Engineer: A phenylalanine in a loop of our target, a PPPDE domain-containing protein from Aspergillaceae, sits against a tryptophan of the 75-residue starting minibinder.

Target: MDTNASTLLAYDISVNVYGRGDAALGDGPSHMGIAIYELGSSTCEMYHIRNPKDTDFIYDPRPQPMEDPVLRGRCELAIFSSQQKELVTRAVSKFGGDASNIPEYGVGNCQNWVENVIMMLERGGFVGRGEGAFWHGMINKSADFMRDRCIASG

Starting binder: MRWNFSRAEQRLVRDLAPELKEAVERGEDDLEEVKEALLEVFDRESREVTDDEDARRELRALLKSALESIIRRAR

Predicted structure:
Amino acid sequence: MDTNASTLLAYDISVNVYGRGDAALGDGPSHMGIAIYELGSSTCEMYHIRNPKDTDFIYDPRPQPMEDPVLRGRCELAIFSSQQKELVTRAVSKFGGDASNIPEYGVGNCQNWVENVIMMLERGGFVGRGEGAFWHGMINKSADFMRDRCIASG
Amino acid sequence: MRWNFSRAEQRLVRDLAPELKEAVERGEDDLEEVKEALLEVFDRESREVTDDEDARRELRALLKSALESIIRRAR
């Protein structure tokens, strides 16, 4: 009897940045992914690519906790209703399921893939104008640099 | 429900919803009362953020749903 109440939920989508990623301190680049989650949840749906065998990247969506010891930044892109979240999730899943979107090993990495997801979302009107350009500018920056500029996605 | 609320509009929702989660963690007695107070804060502050009445209504519905979900999970 609460069908309407259960279908109206509030979701967020963010860019999550894992690891310090500070080349000046000798780090490799931070890991980056797209998280979709209900506001207040302890878990999220993570969308990312990974290189588990030090060869080609694979698309590897998975649930993850919202808290993580190496999470250095969470930069919100948009708030959605449950119906909007379904459309966004379908768009991200279609993008990730297309292997032609996965960068060649040694040429791009997870951050390039995330930028391309954001550009796709921007083209579809799911996130605000300029988000693709902003995240292009964050590639290979430290997590601190990215976090300090997160809300500037406007 | 529109796409692409302004950054200020979205921040208001993101700032208010966690306050109820904090109230749950503190063991507040009357979570429904806290929810209603937060909605009153939203009603007041959202008028400073935008004069778009439809946007405020939609954001309020999202905030209310998030707050109700937090209460359900706390029970």

Analyst: The structures are models, and every effect on binding is an estimate awaiting experiment.

Engineer: What does the binder mutant W3K/R7K/D29E do?

Analyst: Predicted binding is greatly reduced, with no reliable placement. W3, in the N-terminal loop, normally nestles against target F80, Q84, L87, V88 and F126, a largely greasy patch ill suited to lysine. R7, in helix 1, pairs with target E131, while loop residue D29 has no stable contact. No single mutation can be blamed.

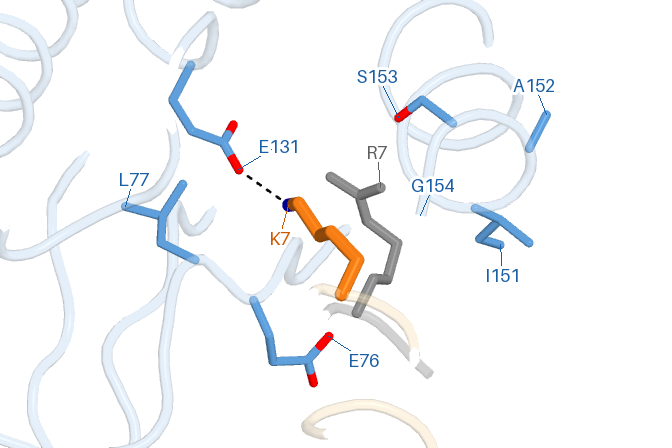
R7K near target E131, S153 and G154, with the old side chain gray, the new one orange and target residues blue. The close-ups each come from a single predicted structure, whose polar contacts are dashed; the description keeps to bonds found in a majority of the models.

Engineer: And R2I, in the N-terminal loop?

Analyst: It sharply reduces predicted binding and leaves the pose uncertain. R2 hydrogen-bonds to target Q84 through its backbone, which isoleucine also has, so the contacts don't explain this.

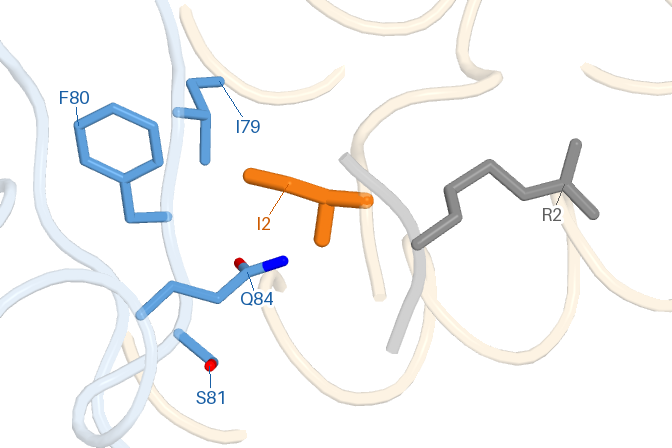
R2I laid onto the earlier pose, near target S81 and Q84.

Engineer: What about N4I/A61V/S65F?

Analyst: Predicted binding improves, making this the best design so far. Loop residue 4 gives up hydrogen bonds to the backbone of target G125 and G128 and lies against V127 and G128. In helix 3, residue 65 trades a bond to target L8's backbone for packing on target L8 and L9, and V61 makes no lasting contact. Nonpolar coverage may help, though the credit can't be divided.

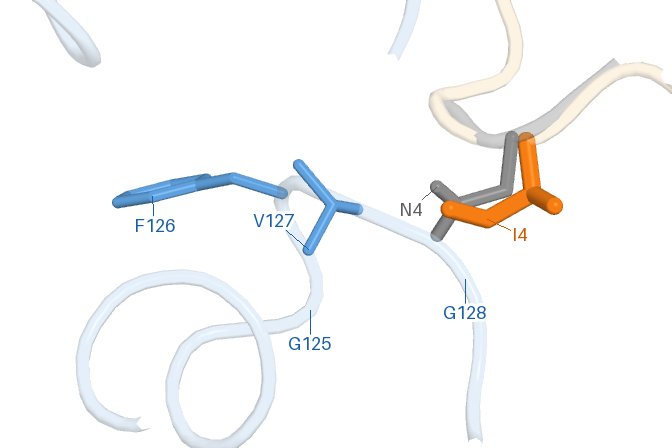
N4I beside target G125, F126, V127 and G128.

Engineer: With those in place, what does A17V do?

Analyst: It improves predicted binding and is carried forward. Alanine here in helix 1 has no steady partner, whereas valine reaches target L39, probably filling a small hydrophobic gap. Binder K21 also settles against target G40.

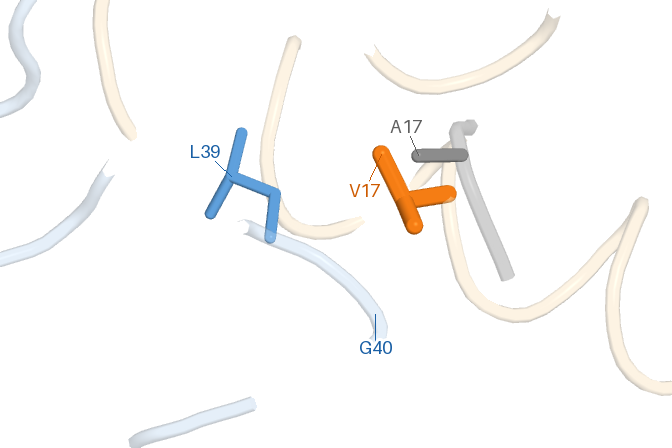
A17V beside target L39 and G40.

Engineer: How does S69A fare in helix 3?

Analyst: Predicted binding is essentially unchanged, so serine stays. Its hydrogen bond to target E38 seems dispensable, since alanine does about as well while merely grazing target L9 and E38.

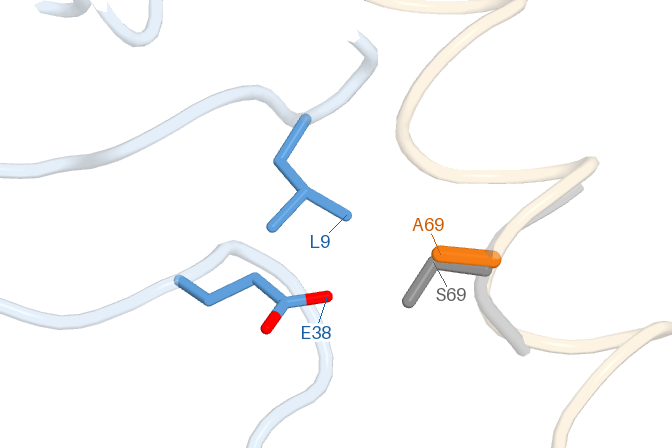
S69A near target L9 and E38.

Engineer: And F65H?

Analyst: Predicted binding is reduced. Histidine still touches target L8 and bonds to its backbone, but loses target L9. These leucines apparently prefer a nonpolar ring to a hydrogen bond.

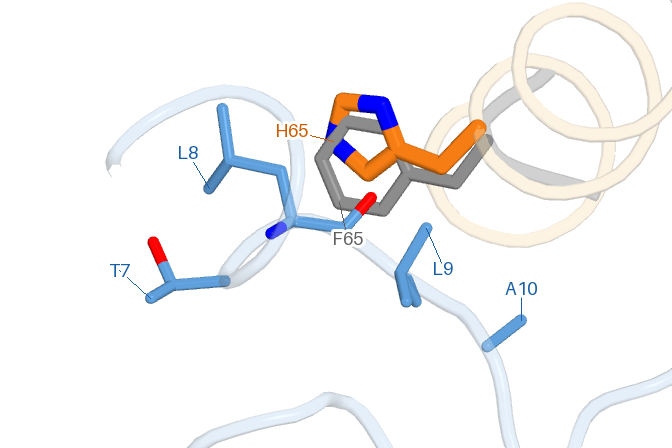
F65H beside target L8 and L9.

Engineer: What happens with W3F/R11E/F65H?

Analyst: Predicted binding is heavily reduced, and no dependable pose emerges. Phenylalanine may underfill the tryptophan's site, and R11E reverses the charge of a helix 1 residue that only brushes target I151. F65H is unfavorable alone, and the others' shares are unknown.

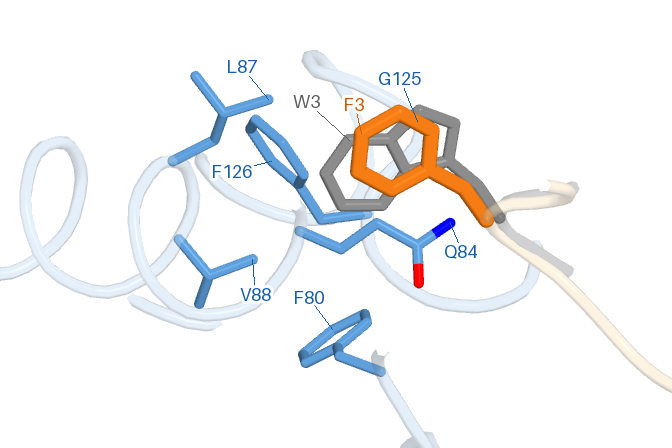
W3F among target F80, Q84, L87, V88 and F126.

Engineer: What about E9L, in helix 1?

Analyst: Predicted binding is improved, and this becomes the best design so far. Neither side chain steadily touches the target, so the effect is presumably indirect. Binder Q10 regains a bond to target I79's backbone and binder L62 meets target F80, but other contacts vanish, leaving the cause unclear.

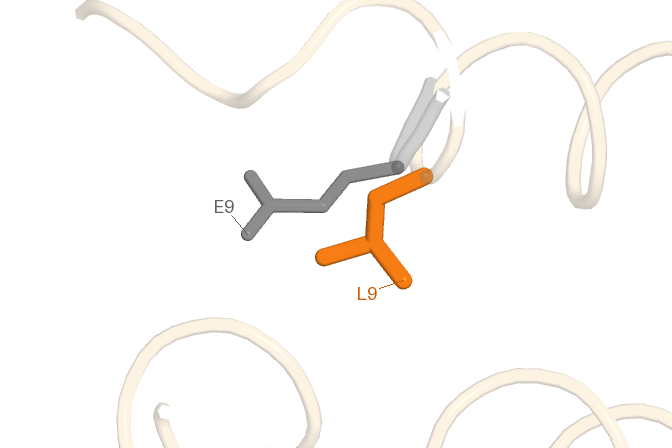
E9L, with no target residue close enough to draw.

Engineer: How does M1Q/R11Y/V13W compare?

Analyst: It greatly reduces predicted binding, and the binder finds no convincing position. In the best design so far, terminal M1 contacts target Q84, R11 forms a salt bridge with target E76, and V13 in helix 1 rests on target I79. Lost charge or tryptophan's bulk could be responsible.

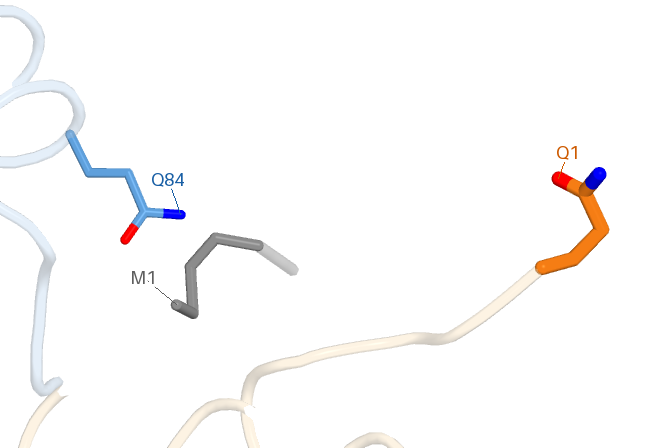
M1Q laid onto the earlier pose, beside target Q84.

Engineer: And L62F, in helix 3?

Analyst: Predicted binding is much reduced. Leucine fits against target A10, F80 and S81, and the ring swaps F80 for I79. Binder F65 loses target L9 and binder A66 loses target L39, suggesting that extra bulk unseats the helix.

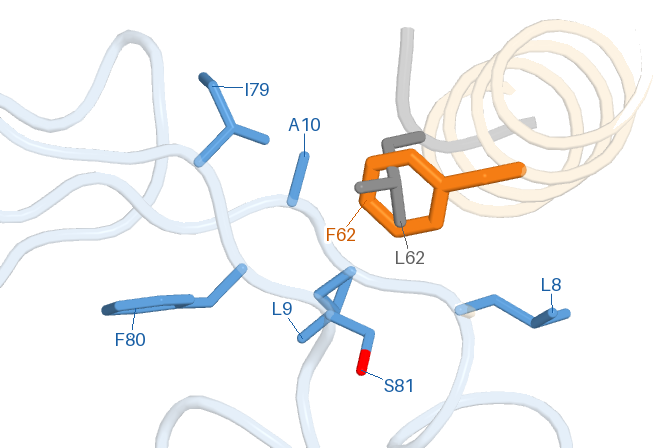
L62F near target A10, I79, F80 and S81.

Engineer: What does Q10K do in helix 1?

Analyst: It reduces predicted binding substantially. Lysine touches more of the target strand, but bonds to the backbone of E76 and L77 instead of I79. Binder R14 also loses its salt bridge to target D12, perhaps displaced by the nearby positive charge.

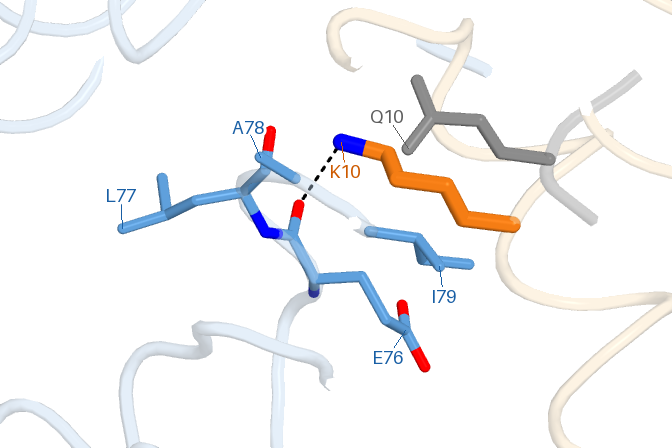
Q10K along target E76, L77, A78 and I79.

Engineer: And V17I?

Analyst: Predicted binding stays about the same, and valine is kept. Isoleucine only skims target L39 and G40, so its extra carbon appears to add nothing.

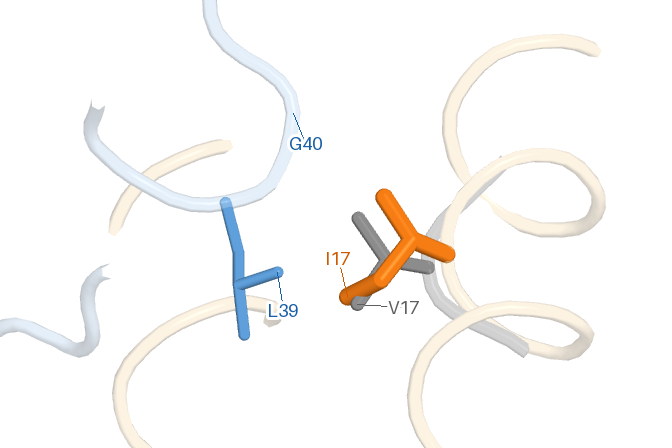
V17I beside target L39 and G40.

Engineer: What about Q10V/K21V/L62W?

Analyst: Predicted binding is strongly reduced, and the binder shifts. Valines cannot supply the side-chain hydrogen bonds that Q10 and K21, both in helix 1, make to the backbone of target I79 and G40. W62 hardly meets target A10, I79 and S81. That fits crowding at position 62, though any of these mutations could contribute.

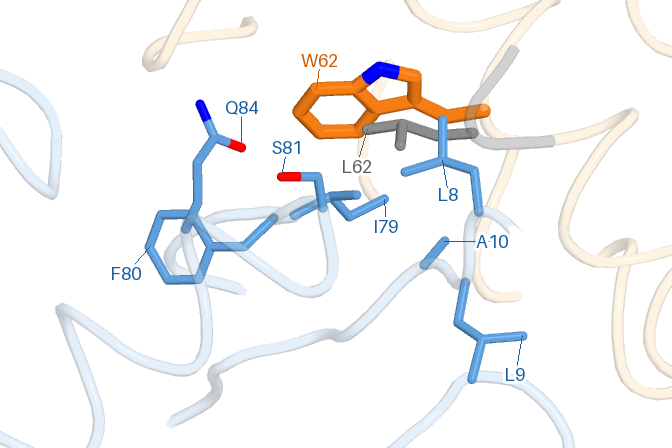
L62W near target A10, I79, F80 and S81.

Engineer: How does I4P fare?

Analyst: It brings a large reduction in predicted binding. Proline contacts target F126 and V127 instead of V127 and G128. Binder M1 and R2 lose their backbone bonds to target Q84, and W3 loses target L87, so proline's constrained backbone probably distorts the loop.

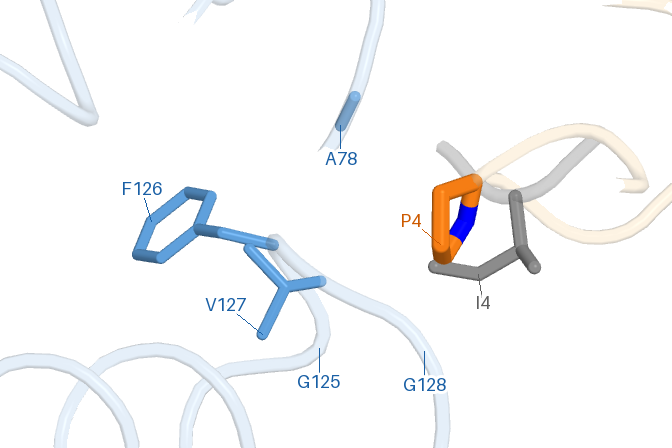
I4P beside target F126, V127 and G128.

Engineer: And R7G/Q10M/S69D?

Analyst: Predicted binding is greatly reduced, with no trustworthy pose. Glycine cannot pair with target E131, methionine cannot donate Q10's hydrogen bond, and aspartate would put negative charge by target E38. Each is a plausible cause.

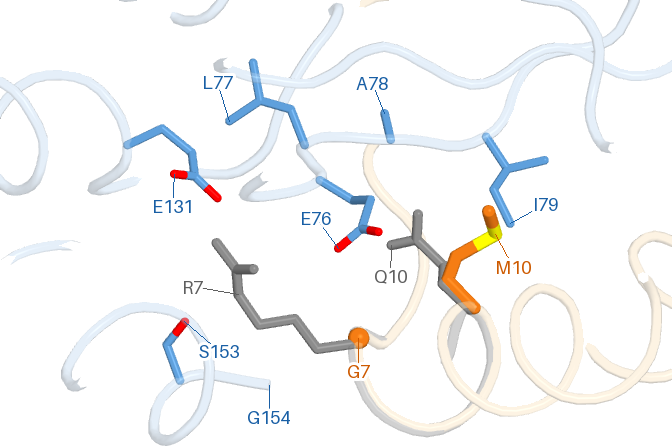
R7G and Q10M laid onto the earlier pose, near target I79, E131 and G154.

Engineer: What does A8H do in helix 1?

Analyst: It markedly reduces predicted binding. Alanine has no steady contact, while histidine reaches target G154. However, binder I4 leaves target V127 and G128, and Q10 loses its bond to target I79. The added contact seems to disturb more useful ones.

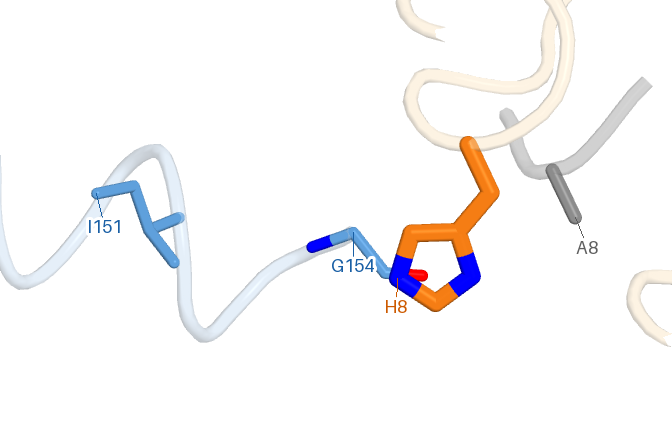
A8H near target I151 and G154.

Engineer: And R7I/L62R/F65V?

Analyst: Predicted binding is severely reduced, and the placement is unresolved. The mutant removes the charge facing target E131, adds one by target A10 and F80, and shrinks the side chain covering target L8 and L9. Their separate effects are unknown.

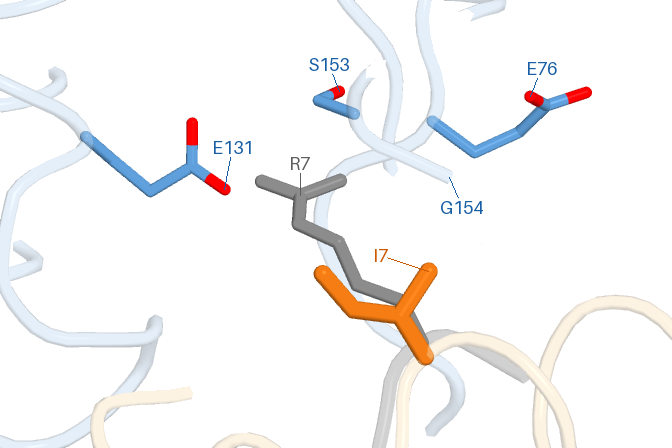
R7I laid onto the earlier pose, near target E131 and G154.

Engineer: Which design is best overall?

Analyst: The one carrying N4I/E9L/A17V/A61V/S65F. Its predicted binding is greatly improved over the start, and its interface is modeled with confidence.

Final binder: MRWIFSRALQRLVRDLVPELKEAVERGEDDLEEVKEALLEVFDRESREVTDDEDARRELRVLLKFALESIIRRAR

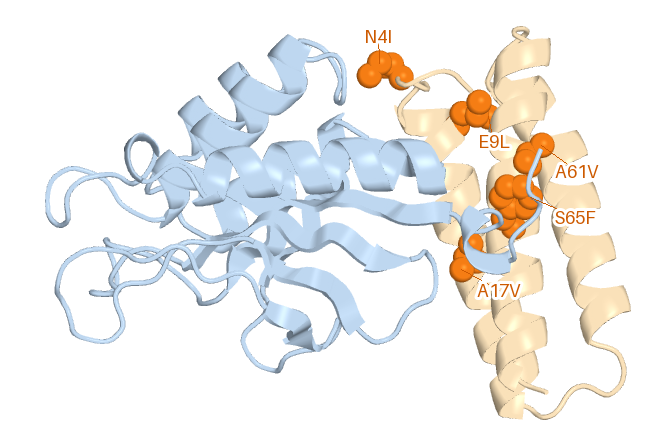
The final complex, with the target pale blue, the binder pale orange and side chains that differ from the start as orange spheres.

Engineer: What does this target want from a binder?

Analyst: The predictions favor well-fitted nonpolar side chains: W3 against target F80 and F126, I4 on target V127, V13 on target I79, V17 on target L39, L62 by target A10, and F65 over target L8 and L9. Binder L9 is favored too, without direct contact.

Around these, binder Q10 and K21 bond to the target backbone, and binder R7, R11, R14 and R73 pair with target E131, E76, D12 and E38. Support for W3 and the salt bridges is less direct, coming from contacts and combined mutations.

The predictions argue against isoleucine at binder position 2, proline at 4, histidine at 8 or 65, lysine at 10 and aromatic bulk at 62. They favor new contacts that leave the neighboring ones in place.